# Designing a minibinder for an iclR-type helix-turn-helix protein

A tryptophan on one of the target's helices flanks a site made of alanines, leucines and an asparagine, with proline-rich loops nearby. The target is an HTH iclR-type domain-containing protein from Pseudomonadota, and the binder is a helical protein of 93 residues.

Target sequence: MARTPRPILDAAAGNVLAMIALHQDRPCPTNAEIIDWTGVPRRRLKAYLQSLVERGVIEIEYRDPEPSRRRMRAPGMPWTGWTRRGNSC

Starting binder: EEEEEEEELEILLEVMKQMYKLMEKGLGSKSFRKEFRKAFEKLMKKHGEKLSKNFLKFLKLFFELAKRNPSLAKKFLKLVIKLLEEALEELEQ

This is the structural model for those sequences.
Amino acid sequence: MARTPRPILDAAAGNVLAMIALHQDRPCPTNAEIIDWTGVPRRRLKAYLQSLVERGVIEIEYRDPEPSRRRMRAPGMPWTGWTRRGNSC
Amino acid sequence: EEEEEEEELEILLEVMKQMYKLMEKGLGSKSFRKEFRKAFEKLMKKHGEKLSKNFLKFLKLFFELAKRNPSLAKKFLKLVIKLLEEALEELEQ
Repeated sequence: MARTPRPILDAAAGNVLAMIALHQDRPCPTNAEIIDWTGVPRRRLKAYLQSLVERGVIEIEYRDPEPSRRRMRAPGMPWTGWTRRGNSC
Repeated sequence: EEEEEEEELEILLEVMKQMYKLMEKGLGSKSFRKEFRKAFEKLMKKHGEKLSKNFLKFLKLFFELAKRNPSLAKKFLKLVIKLLEEALEELEQ
């Protein structure tokens, strides 16, 4: 039984928000770091983050698709720094 | 699984509201750490091993945020409380 409809926030989304807030003066967390802190499976991370964007929980901005660089924020809060060169998102 | 998720969100909401009230007091860093630790110890005693790993990581991250940037942490709490209330309301539907 698949459960894709979800409350706007759960513990994993809270961890994403907290990680973003802690990185206001650091490079954006990598996918590996987000997986480590949230437990979201790697194969589902992209869709999970996009669902958070669609629900208005986070914002993501991309700069260079190759190499890919991104930054994130919760609405109304400061952006993270950009991901480090060579890291993927 | 759904009842565990709802209960965890209710606990998180209660904790976030307590932390927000604590931050409104304007406590210095040392006093905030002390009161946070007391609240955390009560939470662990009351709920014990029922809390998920993600919940515990969230509290750790929040404590670090509150220590490093209290004003941002207060803003963060306001947002999280709002989102938690919306999430719980959605689950009740």

All structures and binding outcomes here come from computational prediction, with no laboratory measurement behind them. Edits always refer to the binder. Each variant is compared with the parent sequence, the best design up to that point.

## Helix 4 and the target's loops

Problem: Binder L91 rests against target P7. What does L91M do?

Solution: It is predicted to be neutral, and the parent stays. Methionine keeps the P7 contact, so either nonpolar side chain seems able to cover the proline ring.

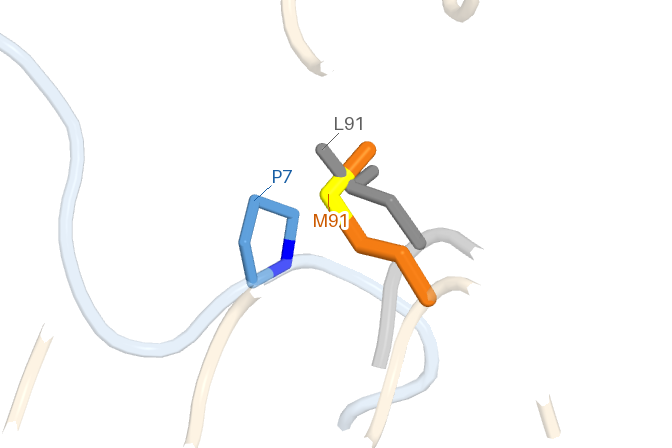
L91M beside target P7, with the old side chain gray, the new one orange and the target's residues blue. Throughout, dashed lines are the polar contacts of just the one model drawn; the text goes by what most predictions agree on, which may be fewer bonds.

Problem: Binder E2 has no steady target contact, L79 grazes target A74, P75 and M77, and L91 meets target P7. How does E2A/L79R/L91Q fare?

Solution: It is a predicted loss and is dropped. The complex cannot be modelled with confidence. Polar side chains may suit the two nonpolar contacts poorly, but no edit is isolated.

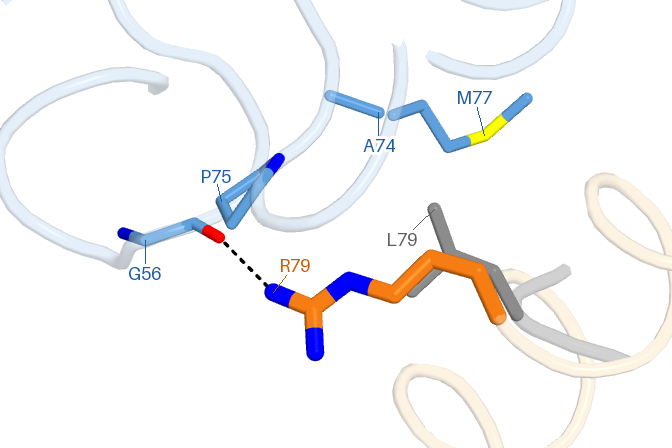
L79R with target G56, A74, P75 and M77.

Problem: Binder L79 skims those same residues, V80 scarcely reaches target L9 and L17, and E90 hydrogen-bonds to the target's I8 backbone. What follows from L79Y/V80I/E90Q?

Solution: This variant is expected to be a stronger binder and becomes the parent sequence. Y79 lies against target L17, A74, P75 and M77 and hydrogen-bonds to the backbone of G56 and V57. I80 reaches target L17, Q90 keeps its hydrogen bond while packing against I8, and binder L72 adds target A21. The larger side chains at 79 and 80 plausibly fill spare room, though the three edits share the credit.

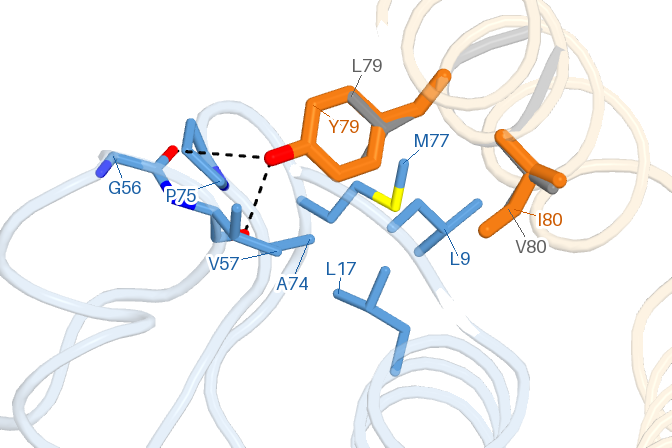
L79Y/V80I with target L9, L17, G56, V57, A74, P75 and M77.

Problem: Binder A87 sits against target L9. What is the effect of A87V?

Solution: It is expected to reduce affinity, so alanine stays. Valine touches target P7, I8 and L9, but more contact need not mean a better fit. Its branched side chain may crowd the loop, and it favors a helix less than alanine does.

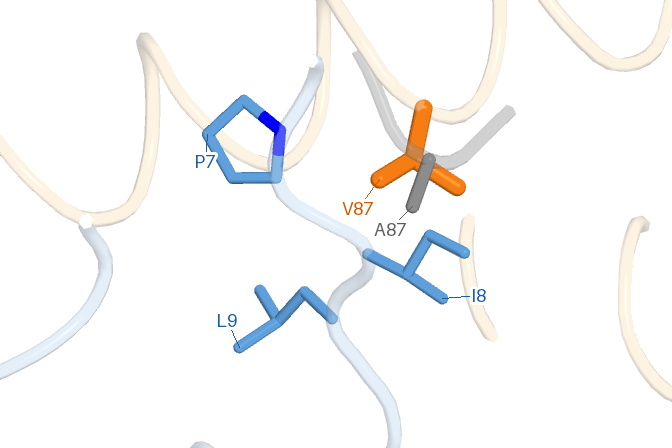
A87V with target P7, I8 and L9.

## The central helix and the edges of the site

Problem: Binder L9 brushes target L9 and D10, L61 contacts target N15, A18, L22 and W37, and A87 meets target L9. How does L9Q/L61I/A87V compare?

Solution: It is far inferior by the score and is discarded. Q9 contacts target D10 and hydrogen-bonds to the target's L9 backbone, and binder N54 gains target T38. However, I61 loses target N15, and V87 shifts to P7 and I8. The loss exceeds that of A87V alone, suggesting a cost from one or both other edits.

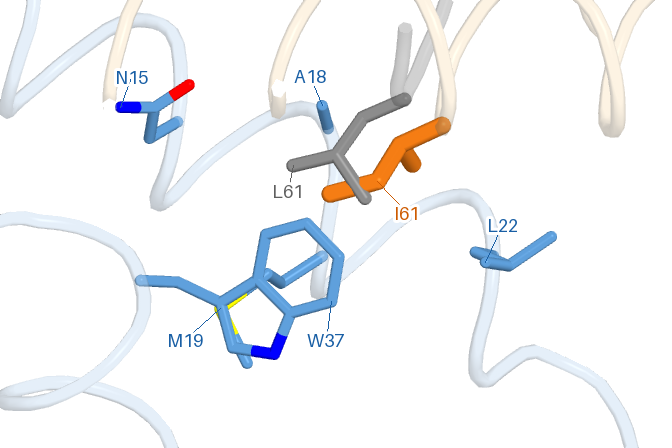
L61I with target N15, A18, L22 and W37.

Problem: Binder E5 touches target P7, L9 lightly meets target L9 and D10, and R68 lies near the like-charged target R26. What comes of E5D/L9E/R68Q?

Solution: A large loss is predicted, and the parent stands. D5 has no steady contact, E9 moves to target P7, and Q68 only grazes target L22. Any relief of charge repulsion at 68 appears outweighed, perhaps by placing an acid at 9, near target D10.

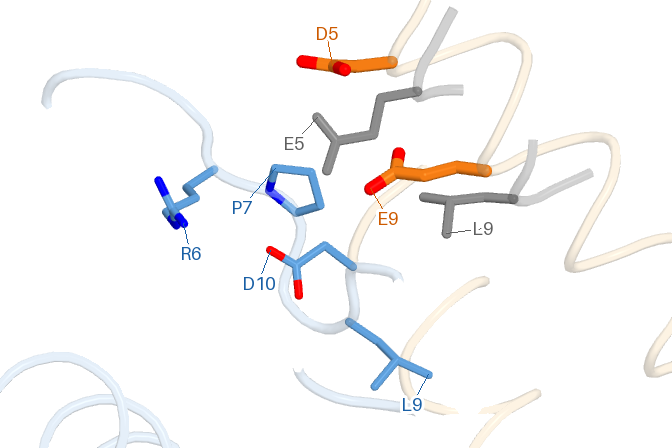
L9E/E5D with target R6, P7, L9 and D10.

Problem: Binder L61 spans target N15, A18, L22 and W37, I80 contacts target L17, and L83 covers target I8 and L9. What does L61Y/I80L/L83D do?

Solution: It is predicted to be strongly deleterious and is set aside. No reliable binding arrangement emerges. Tyrosine may be too bulky at 61, and aspartate would face nonpolar groups at 83, but the causes cannot be separated.

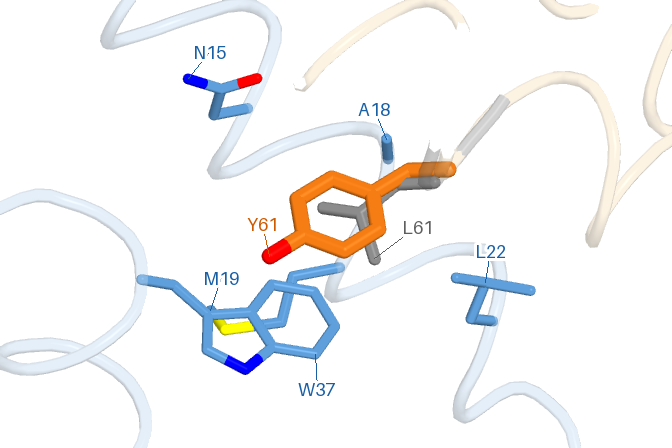
L61Y with target N15, A18, L22 and W37.

Problem: Binder A87 lies against target L9. How does A87K fare?

Solution: It is expected to be a much weaker binder, so A87 remains. The binder's placement becomes uncertain. Together with the valine result, this suggests a tight space that suits a long, charged side chain especially badly.

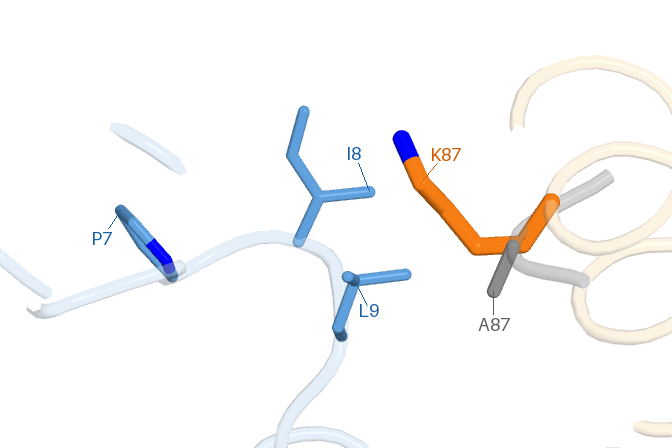
A87K with target P7, I8 and L9.

Problem: Binder F58 covers target G14, N15 and A18, with a backbone hydrogen bond to N15. What happens with F58Y?

Solution: The edit is predicted to be deleterious and is not kept. Tyrosine retains target G14 and N15 but loses A18 and the hydrogen bond, while binder F62 picks up A18. The extra hydroxyl probably disturbs the ring's close fit against the target helix.

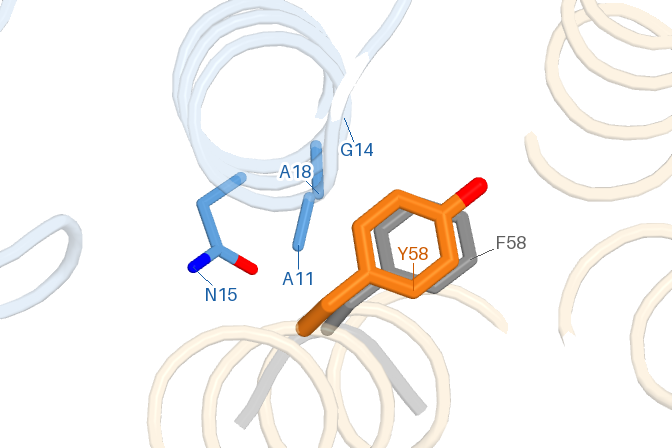
F58Y with target A11, G14, N15 and A18.

Problem: Binder N54 hydrogen-bonds with target N15 and the T38 backbone, F55 touches target A11, and F76 covers target L17, A18 and M77. What is the outcome of N54Y/F55M/F76K?

Solution: It is a large predicted loss, leaving the parent in place. No trustworthy complex is obtained. Replacing a hydrogen-bonding amide and putting a charge on a nonpolar patch are both plausible causes.

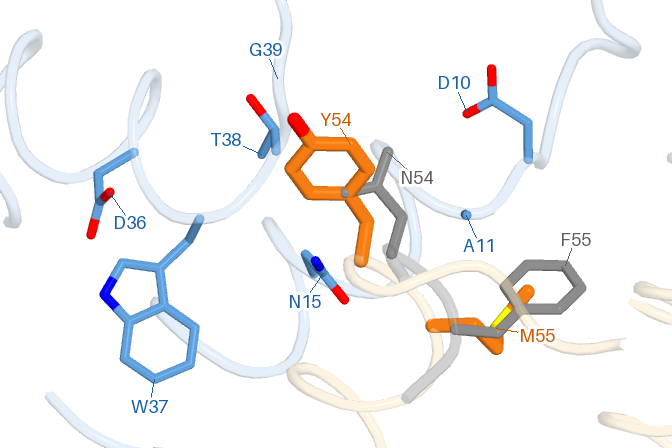
N54Y/F55M with target D10, A11, N15, W37 and T38.

## Nonpolar contacts around the rim

Problem: Binder E1 makes no lasting contact, L9 grazes target L9 and D10, and L72 fits against target A21, Q24, M77 and P78. How does E1H/L9M/L72K compare?

Solution: It is expected to reduce affinity sharply and is dropped. H1 stays out of contact, and M9 meets target P7. K72 hydrogen-bonds to target Q24 but gives up the other three partners, and binder Y79 loses its bond to target G56. One polar contact may be poor compensation for that packing, although L72K is not tested alone.

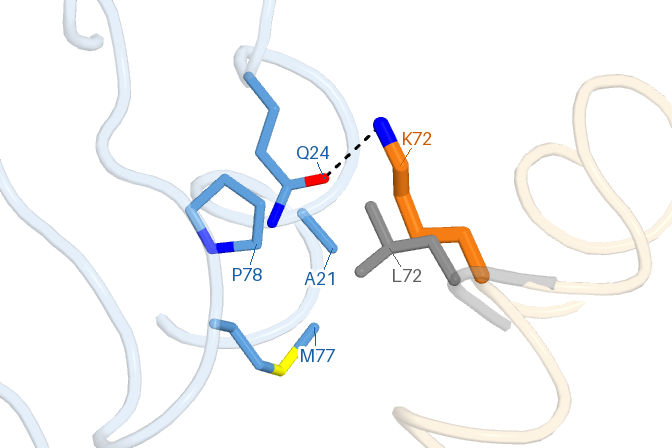
L72K with target A21, Q24, M77 and P78.

Problem: Binder L91 covers target P7. What does L91E do?

Solution: The variant is inferior by the score, so leucine stays. Glutamate only skims target R6 and P7. Since methionine is tolerated here, covering the proline seems more useful than offering a charge to the nearby arginine.

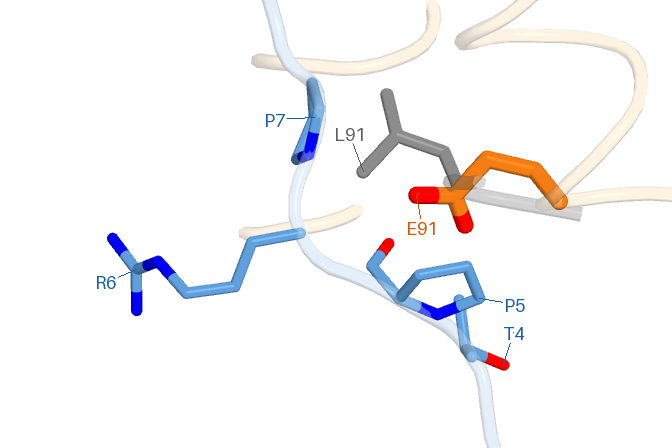
L91E with target R6 and P7.

Problem: Binder L9 brushes target L9 and D10, F76 contacts target L17, A18 and M77, and I80 meets target L17. What follows from L9D/F76L/I80N?

Solution: A much weaker binder is expected, and the edits are discarded. D9 has no stable contact, L76 loses target M77, and N80 scarcely reaches target G14 and L17. Thinner nonpolar packing around L17 is one likely contributor.

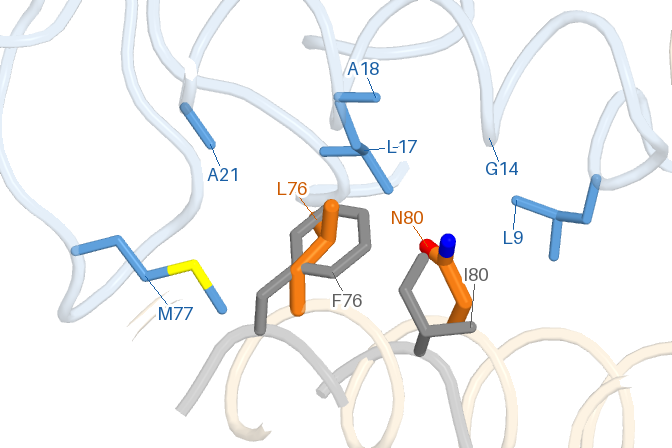
F76L/I80N with target G14, L17, A18 and M77.

Problem: Binder L9 makes only light contact with target L9 and D10. What is the effect of L9N alone?

Solution: It is a predicted loss, and leucine is retained. Asparagine contacts target P7 instead, which does little to explain the result. Every variant that replaces this leucine fares worse, so it may support the binder's own fold, though only this one isolates the position.

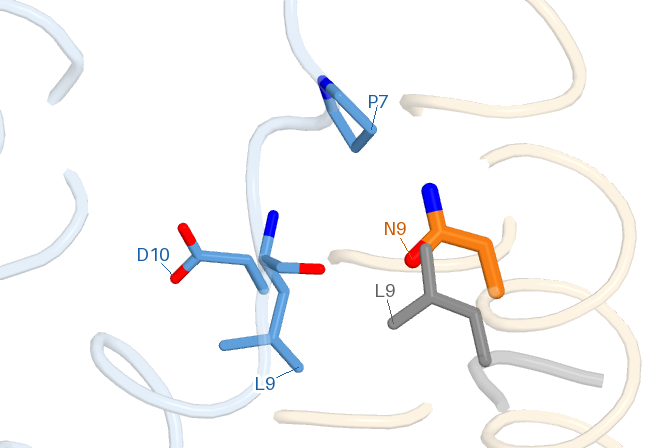
L9N with target P7, L9 and D10.

## Helix 3 and the neighboring face of helix 4

Problem: Binder F55 touches target A11, L65 contacts target A21 and L22, and R68 sits near target R26. How does F55R/L65Y/R68Y fare?

Solution: It is predicted to be highly deleterious and is not adopted. The binder finds no convincing position on the target. A charge at 55 or crowding at 65 could be responsible, but neither is tested separately.

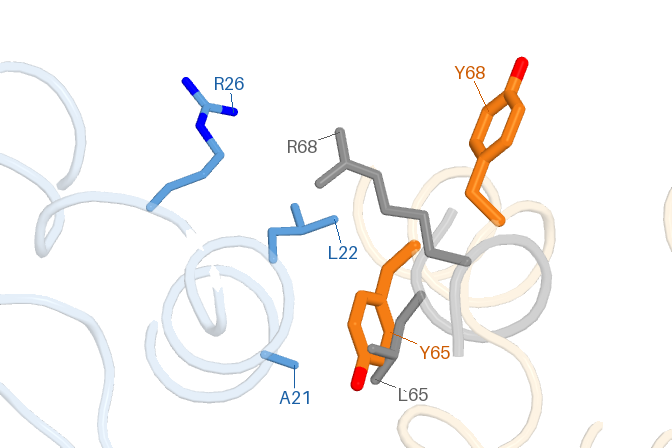
L65Y/R68Y with target A21, L22 and R26.

Problem: Binder F55 rests on target A11. What happens with F55Y?

Solution: It is expected to enhance affinity greatly and joins the parent sequence. Tyrosine keeps target A11, adds D10 and hydrogen-bonds to the A11 backbone. The edit that costs at 58 probably helps here because the ring stays packed while the hydroxyl can find a partner.

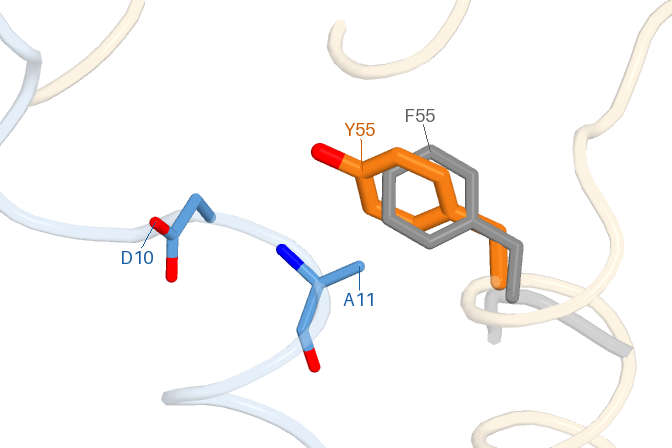
F55Y with target D10 and A11.

Problem: Binder K57 lies along target W37 and hydrogen-bonds to its backbone. What does K57N do?

Solution: It is predicted to be neutral, and lysine stays. Asparagine preserves both interactions, suggesting that the charge is dispensable. Binder Y55 loses its contact with target D10 and its bond to A11 without an evident cost, so those contacts may not fully explain the tyrosine's benefit.

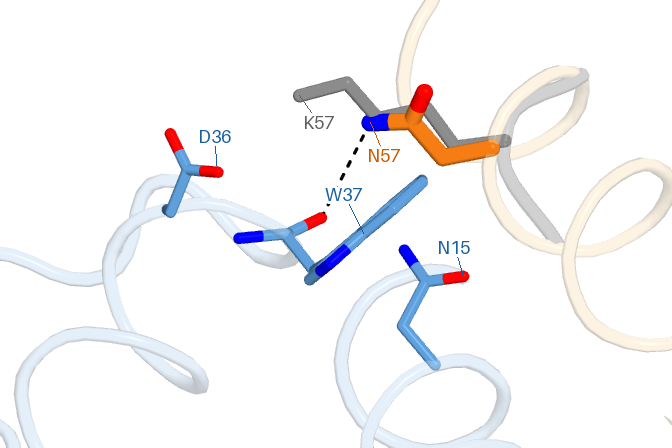
K57N with target N15, D36 and W37.

Problem: Binder L77 has no steady contact with the target. How does L77T compare?

Solution: It is a predicted gain and is carried forward. Threonine makes no steady contact either, so the interface does not explain the result. An effect on the binder's own packing is possible.

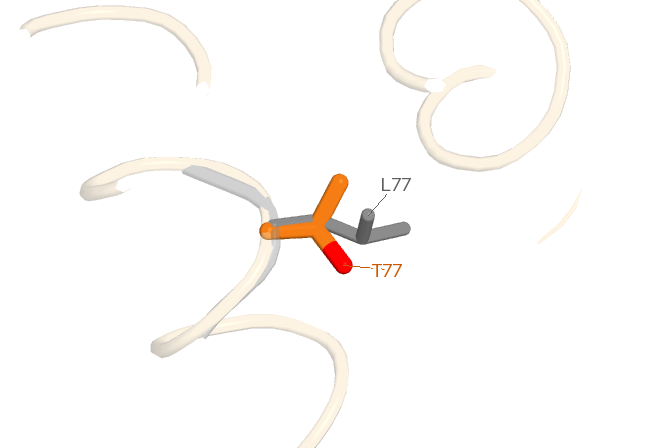
L77T, with no target residue close enough to be drawn.

## What this target wants from a binder

The best design carries F55Y/L77T/L79Y/V80I/E90Q. It is far superior to the start by the score, and its interface is modelled with confidence.

Final binder: EEEEEEEELEILLEVMKQMYKLMEKGLGSKSFRKEFRKAFEKLMKKHGEKLSKNYLKFLKLFFELAKRNPSLAKKFTKYIIKLLEEALEQLEQ

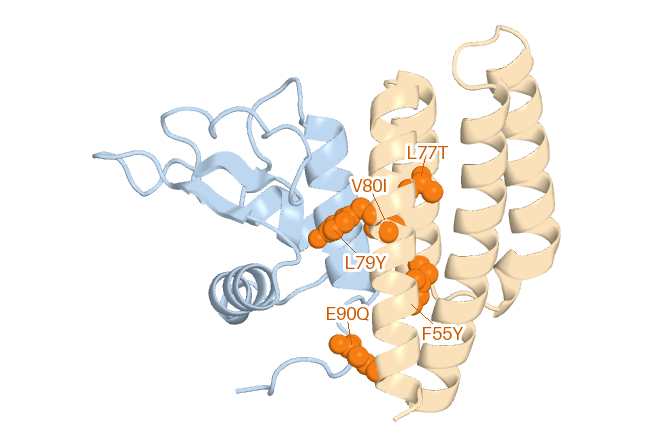
The final complex, with the target pale blue, the binder pale orange and side chains that differ from the start as orange spheres.

The predictions favor nonpolar side chains from binder helices 3 and 4 against target G14, L17, A18, A21 and L22. Binder F58, L61, L65, L72, F76 and I80 supply this core, although only F58 is tested alone. Binder N54 hydrogen-bonds with target N15, and either lysine or asparagine at 57 serves against target W37.

Tyrosine is favored where it can both pack and reach target backbone: at binder 55 beside target A11 and, with I80 and Q90 accompanying it, at 79 beside target G56 and V57. Along the target's P7 to L9 loop, the preferred binder keeps L83 and L84, a small alanine at 87, and leucine or methionine at 91. Away from close contact, leucine at 9 and threonine at 77 are favored for uncertain reasons.

The predictions argue against added bulk at binder 87, a hydroxyl on the ring at 58, and charged side chains in place of nonpolar contacts. An extra contact or hydrogen bond appears useful only when the surrounding fit is preserved.